Side-chain substitutions in a minibinder against a bacterial putative acetyltransferase

Target sequence: MTLNIQLANFDDPALSIFLEEHLADMAPHSPLESQHALDLSALRQPTVQLWVAWKEQRIAGTCALAVLTPGHEELKSMRTDPDFRGQGIASQLLHHVLATARARKVDRISLETGSMEFFAPARALYKKHGFDQCQPFGSYIEDTHSHYMTRTLHPEPTSR

Starting binder sequence: MKEKYKYTLTMEFGAGIAGHYFKDKDGELLAKILVPLPIDATKEEIKEAEEEAIKQFDEEMSQ

In silico complex, binder last:
Amino acid sequence: MTLNIQLANFDDPALSIFLEEHLADMAPHSPLESQHALDLSALRQPTVQLWVAWKEQRIAGTCALAVLTPGHEELKSMRTDPDFRGQGIASQLLHHVLATARARKVDRISLETGSMEFFAPARALYKKHGFDQCQPFGSYIEDTHSHYMTRTLHPEPTSR
Amino acid sequence: MKEKYKYTLTMEFGAGIAGHYFKDKDGELLAKILVPLPIDATKEEIKEAEEEAIKQFDEEMSQ
């Protein structure tokens, strides 16, 4: 059975269930000493494309692209369902998302992952897809726990 | 009279890492705490990471 990757349909109850189960679902508007908040309105912004991987009638994972500046987007919200572990869901999502960004003439994609040994598989995943380490981008600052990566999507212009 | 810090906590997923953002009532960032979470983390693992982030925040604020 092949993986079917499409843009999010926020009217689909299956997506709402997945996001609730795999992301925090607490509202951010209450003044509490400890409150986990999930803001789905951010994922619905026109500057965000949330991609959803379907395996039959189940969601196997998500991945989003968010505009940083024209031509430069951030890959974020990478989540896979543990029931589909070992099936290459993240790699297929990443391949698809990069292809759609290239078709939209996006010049560069950047991301934040982790620097600890725990994150070596994630770094290897992105390395295999052409990402290399970079300095913090956008509003990110240097952090010893963060590993920033970037790649270009277009061939370099003719040499100057 | 002593007052405890009041804050809201939000979580944002990156590409294999989660950031926990602690903000005051005016929306100003008090701390950003990064906790290991796998891309395929379970609901329980997400809750445990939140608890760890709160623990680290409390330790930072007590210094």

All structures and binding effects here come from computation rather than experiment.

Problem 1. The starting binder, the first template, receives isoleucine in place of Leu9, aspartate in place of Glu12, and alanines in place of Gly14 and Glu50. On the target, Leu9 grazes His36, Glu12 pairs with Lys76, Gly14 hydrogen-bonds to the Ser77 and Met78 backbone, and Glu50 bonds to His36. How does the variant fare? Solution. It is inferior by the score, and the template stays. No reliable complex emerges. A methyl group at position 14 may disturb the backbone pairing, though any of the substitutions could be responsible.

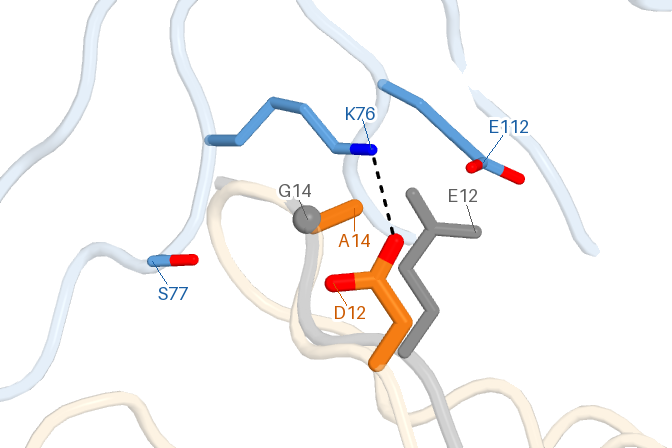
Alanine for Gly14 and aspartate for Glu12, with old side chains gray, new ones orange, and target Lys76, Ser77 and Glu112 blue. In every panel, a dashed line is a polar contact in that particular model; a bond that most other predictions lack is treated as absent in the text.

Problem 2. In the binder's loops, Ala15 nestles against target Leu111 and Tyr126, and the Ala41 backbone bonds to target Arg79. What follows from arginine in place of Ala15 and tryptophan in place of Ala41? Solution. The pair is predicted to impair binding severely. The binder cannot be placed with confidence, perhaps because one or both sites lack room for such bulk.

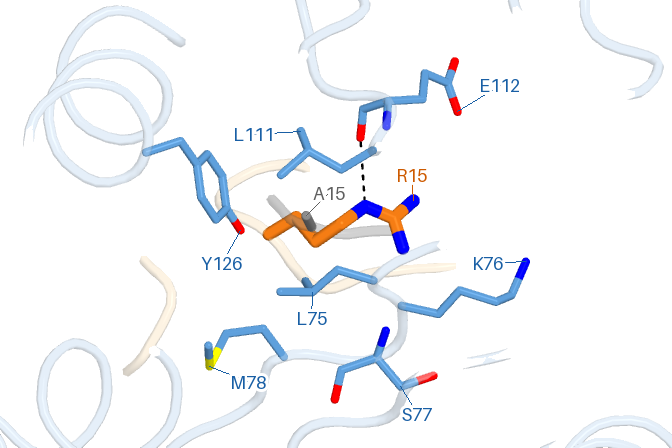
Arginine for Ala15, with target Leu75, Leu111 and Tyr126.

Problem 3. Thr8, on the binder's first strand, brushes target Pro28 and Leu32, while Glu50, on its helix, bonds to target His36. What do leucine in place of Thr8 and glutamine in place of Glu50 do? Solution. The variant comes out far behind in the prediction. With no dependable model of the complex, contacts cannot explain why.

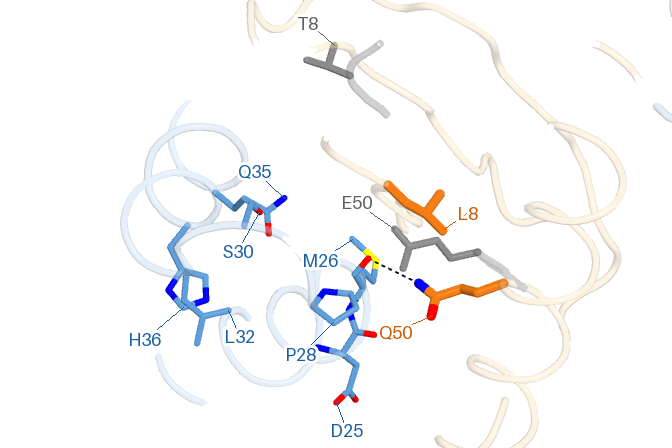
Glutamine for Glu50 and leucine for Thr8, with target Pro28, Leu32 and His36.

Problem 4. Arginine goes in place of both Gly19, a second-strand residue with no lasting target contact, and Glu50, the partner of target His36. What is the effect? Solution. This variant is predicted to bind more tightly and becomes the template. Arg19 lies against target Tyr140 and forms a salt bridge with target Glu112, whereas Arg50 only skims His36 and binder Phe13, Ile17 and Pro36 lose some packing. The new charge pair is the likeliest benefit, although neither arginine is tested alone.

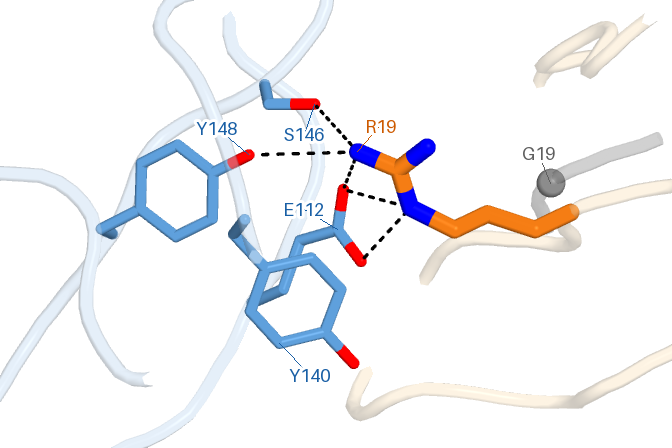
Arginine for Gly19, with target Glu112, Tyr140 and Ser146.

Problem 5. A variant has tryptophan in place of Lys6, glutamine in place of Phe13, glutamate in place of Ile39 and histidine in place of Ile46. Lys6 has no steady partner, while strand residue Phe13 meets target Ser77 and Arg79, loop residue Ile39 meets target Met78 and Thr80, and helical Ile46 meets target Glu20. How does it compare? Solution. It is far inferior by the score and has no trustworthy bound position. Trading hydrophobic contacts for polar groups, especially a charge beside Met78, is a plausible cause.

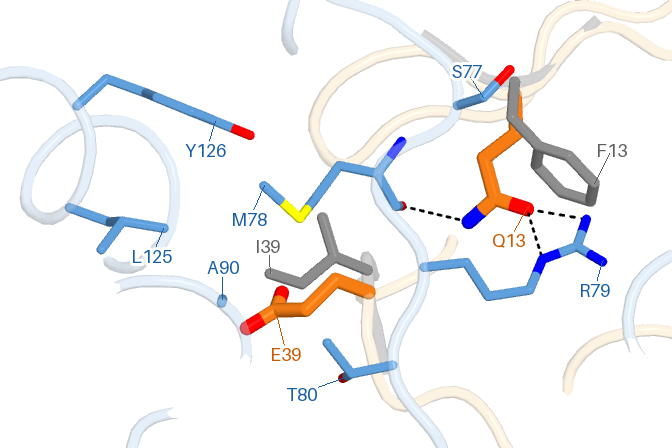
Glutamate for Ile39 and glutamine for Phe13, with target Met78, Arg79 and Thr80.

Problem 6. Neither Thr10 on the binder's first strand nor Glu60 on its helix steadily touches the target. What comes of serine in place of Thr10 and leucine in place of Glu60? Solution. Together they are predicted to be beneficial, and both are kept. Neither gains a partner, though binder Arg50 now rests on target Met26. The effect may be indirect, and the contacts give no clear explanation.

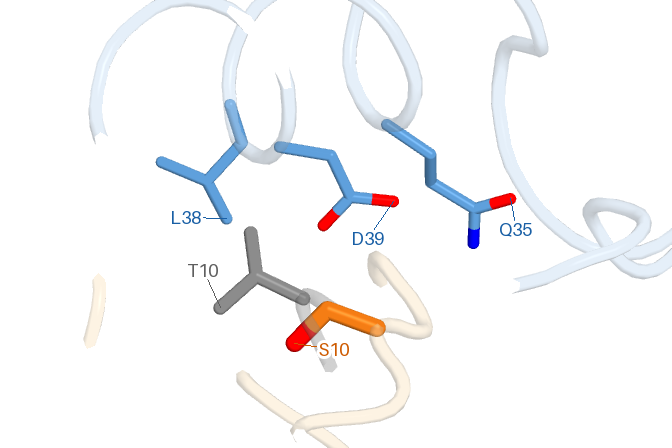
Serine for Thr10, with target Gln35, Leu38 and Asp39.

Problem 7. What happens with isoleucine in place of strand residue Leu9, which grazes target Gln35, and lysine in place of helical Glu48, which has no target partner? Solution. The variant falls far behind the template in the prediction. Neither new residue holds a target contact, so the interface does not account for so large a drop.

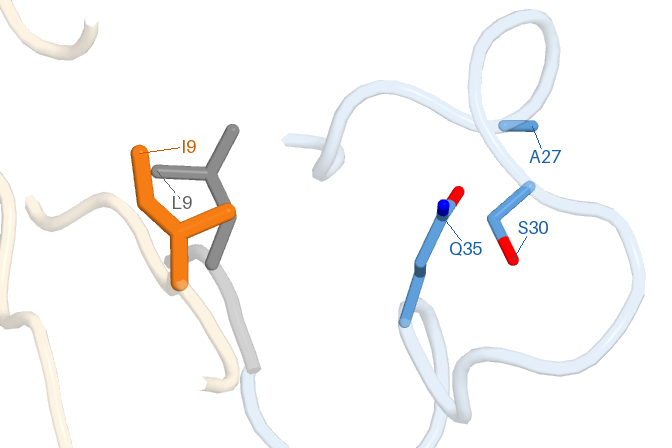
Isoleucine for Leu9, with target Ala27, Ser30 and Gln35.

Problem 8. In the binder's loops, Gly16 lightly touches target residues including Thr113 and Ala122, and Ala41 skirts target Arg79, Thr80 and Pro82. How do isoleucine in place of Gly16 and valine in place of Ala41 fare? Solution. They are predicted to be strongly deleterious. No convincing complex forms, possibly because branched side chains crowd these loops or restrict their backbone shapes.

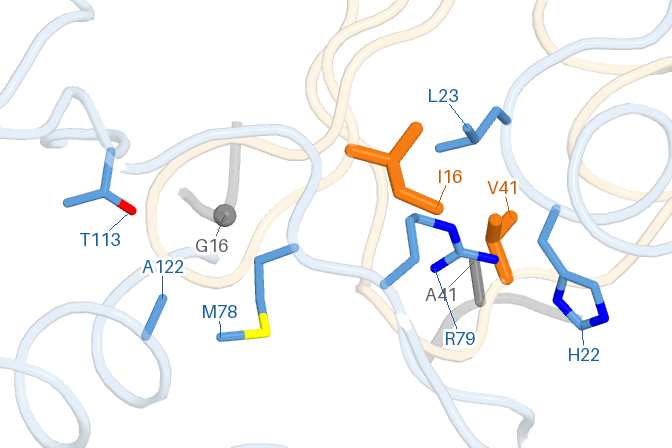
Isoleucine for Gly16 and valine for Ala41, laid onto the earlier design's pose, with target Arg79, Thr113 and Ala122.

Problem 9. The binder's first strand takes isoleucine in place of Leu9 and leucine in place of Met11, which brush target Gln35 and Asp39 respectively. Loop positions without target contacts take lysine in place of Glu3 and glutamate in place of Lys25. What results? Solution. The variant is superior by the score, and all four substitutions enter the template. Of the new residues only Leu11 reaches the target, lightly, at Leu23 and Ala24. Binder Pro36 gains packing with target Met116, while Arg50 leaves target Met26. No single cause stands out, and Ile9 also appears in two inferior variants.

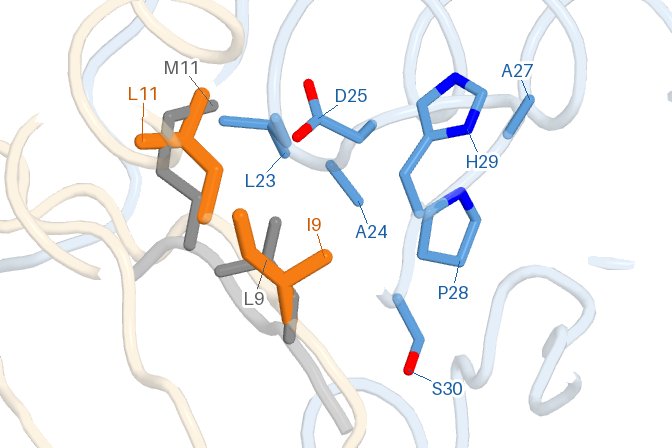
Isoleucine for Leu9 and leucine for Met11, with target Leu23, Ala24 and Pro28.

Problem 10. Binder Ala15 sits against target Leu111 and Tyr126, and binder Arg50 now forms a salt bridge with target Asp25. What about leucine in place of Ala15 and alanine in place of Arg50? Solution. Binding is predicted to be much weaker, and the binder's placement becomes uncertain. Leucine may overfill the site despite being hydrophobic, and alanine cannot keep the salt bridge.

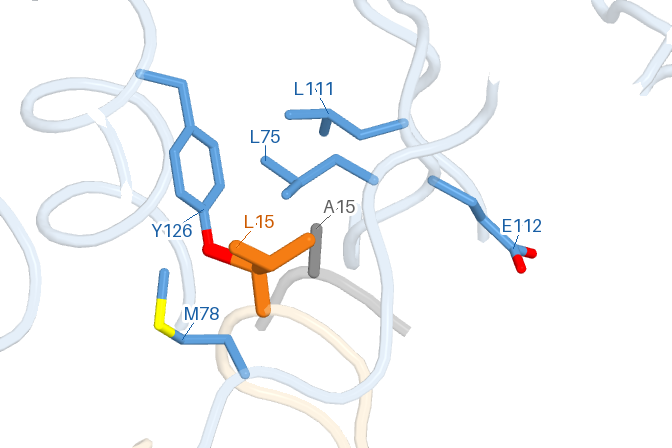
Leucine for Ala15, with target Met78, Leu111 and Tyr126.

Problem 11. Leucine returns in place of Ile9, which lacks a steady contact, and glycine goes in place of Ile17, a loop residue covering target Glu112, Thr113, Gly114 and Phe119. Where does this variant stand? Solution. It comes out far behind in the prediction. Leu9 grazes target Gln35 and His36, and Gly17 scarcely reaches Phe119. Binder Ala15 loses its hydrogen bond to Thr113, and binder Arg19 its salt bridge to target Asp143, suggesting that Ile17 both fills space and steadies its neighbours.

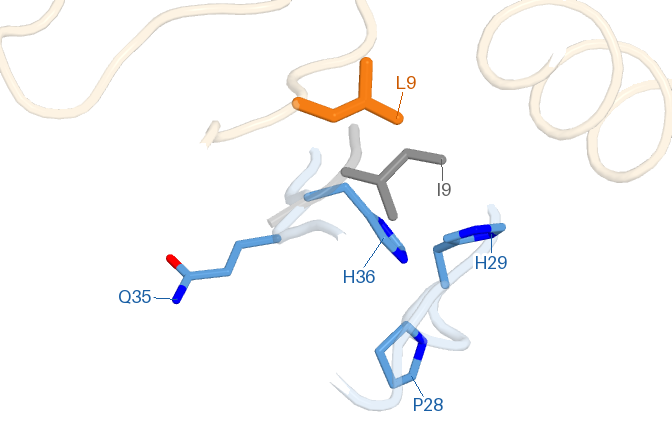
Leucine for Ile9, with target Gln35 and His36.

Problem 12. A binder loop takes isoleucine in place of Leu34, valine in place of Ile39 and glutamate in place of Asp40, and the helix takes leucine in place of Lys43. Their target partners are, respectively, His145, Met78 through Thr80, Arg85 and Glu21, the last two through salt bridges. What is the outcome? Solution. The set is predicted to impair binding greatly. Ile34 adds contact with target Met116 and Phe119, but Val39 packs only against Met78 and both salt bridges vanish. These losses probably outweigh the added packing.

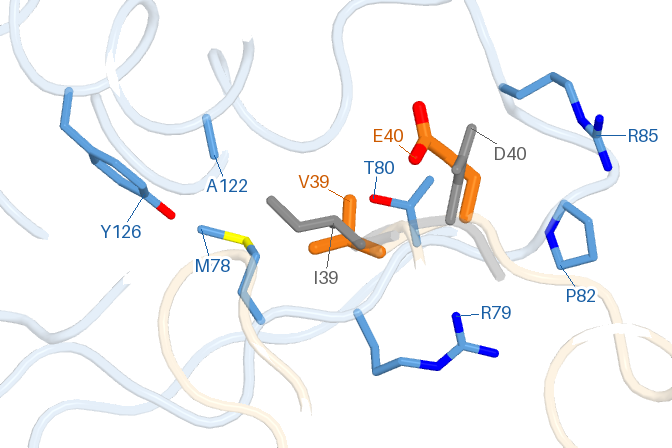
Valine for Ile39 and glutamate for Asp40, with target Met78, Thr80 and Arg85.

Problem 13. Consider glutamate in place of Ala15, leucine in place of Ala41, glycine in place of Lys43 and lysine in place of Arg50. On the target, Ala15 adjoins Leu111 and Tyr126, Ala41 bonds to Arg79, and Lys43 and Arg50 pair with Glu21 and Asp25. How does the variant do? Solution. By the score it is far inferior, with no credible docking. Burying a charge at position 15 may be costly, as may a helix-loosening glycine that cannot pair with Glu21.

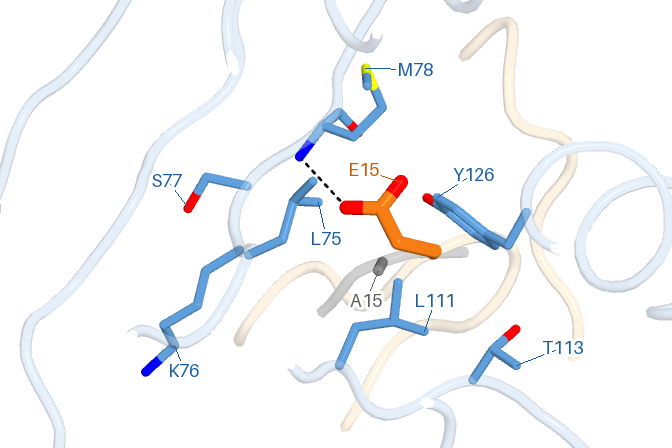
Glutamate for Ala15, with target Leu75, Leu111 and Tyr126.

Problem 14. The backbone of binder loop residue Tyr7 bonds to target Ser34, and Ile39 lies along target Met78, Arg79 and Thr80. What do glutamine in place of Tyr7 and leucine in place of Ile39 bring? Solution. The variant is predicted to bind more weakly. Gln7 merely brushes Ser34, and Leu39 keeps its backbone bonds but packs only against Met78. Valine shows the same pattern, hinting that isoleucine's shape matters.

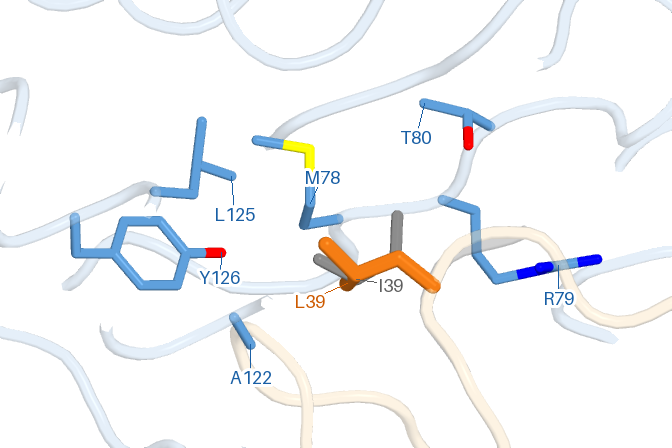
Leucine for Ile39, with target Met78, Arg79 and Thr80.

Problem 15. In one binder loop, Leu37 skims target Phe118 and Phe119, and Ala41 bonds to target Arg79. What follows from methionine in place of Leu37 and leucine in place of Ala41? Solution. The pair is predicted to be highly deleterious. The binder shifts, bringing Met37 onto Arg79 and Leu41 onto target Pro121, while its Pro36 and Pro38 lose target Met116 and Phe118. Bulk at position 41 may displace the loop, which would fit the tryptophan and valine variants too.

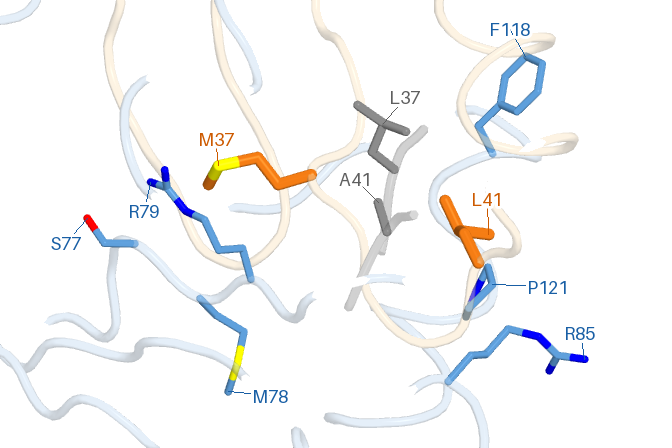
Leucine for Ala41 and methionine for Leu37, with the old binder laid onto the new pose beside target Arg79, Phe118 and Pro121.

Problem 16. A variant carries methionine in place of Leu11, histidine in place of Ala15, alanine in place of Ile17 and lysine in place of Arg50. On the target, Leu11 grazes Leu23 and Ala24, Ala15 meets Leu111 and Tyr126, Ile17 covers Glu112 through Gly114 and Phe119, and Arg50 pairs with Asp25. How does it compare? Solution. Much weaker binding is predicted. His15 reaches target Leu75 and Lys76, but binder Gly14 loses its backbone bonds to target Ser77 and Met78. Met11 has no steady partner, Ala17 retains only Phe119, and Lys50 bonds to the Asp25 backbone without a salt bridge. Histidine may gain its contacts by prying the loop away.

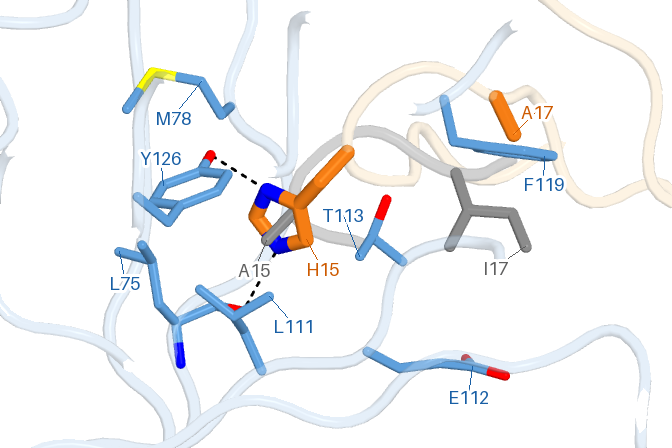
Histidine for Ala15 and alanine for Ile17, with target Leu75, Phe119 and Tyr126.

The best design is the variant from Problem 9, which has a confidently modelled interface and comes out far ahead of the start in the prediction. It carries Lys3, Ile9, Ser10, Leu11, Arg19, Glu25, Arg50 and Leu60.

Final binder sequence: MKKKYKYTISLEFGAGIARHYFKDEDGELLAKILVPLPIDATKEEIKEAREEAIKQFDELMSQ

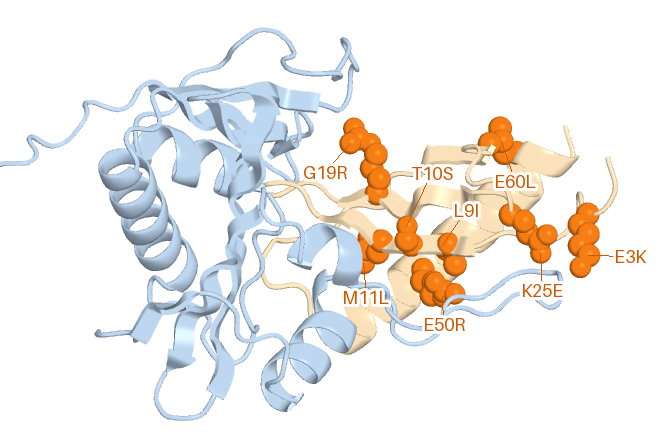
The final complex, with the target pale blue, the binder pale orange and side chains that differ from the start as orange spheres.

Because substitutions always come in groups, preferences at single positions are inferences. The predictions favor a compact binder loop, with Gly14 pairing with the target's Ser77 and Met78 backbone, Ala15 fitting against target Leu111 and Tyr126, and Gly16 left small. They favor hydrophobic Phe13 against target Leu23 and Arg79, Ile17 against target Phe119, and Ile39 along target Met78 through Thr80. Complementary charges complete the interface, with binder Arg19 facing target Glu112 and Asp143, Asp40 facing target Arg85, and Lys43 and Arg50 facing target Glu21 and Asp25. The predictions disfavor enlarging binder positions 14, 15, 16 or 41, trimming Ile17, replacing Ile39 even with a close relative, and giving up these salt bridges.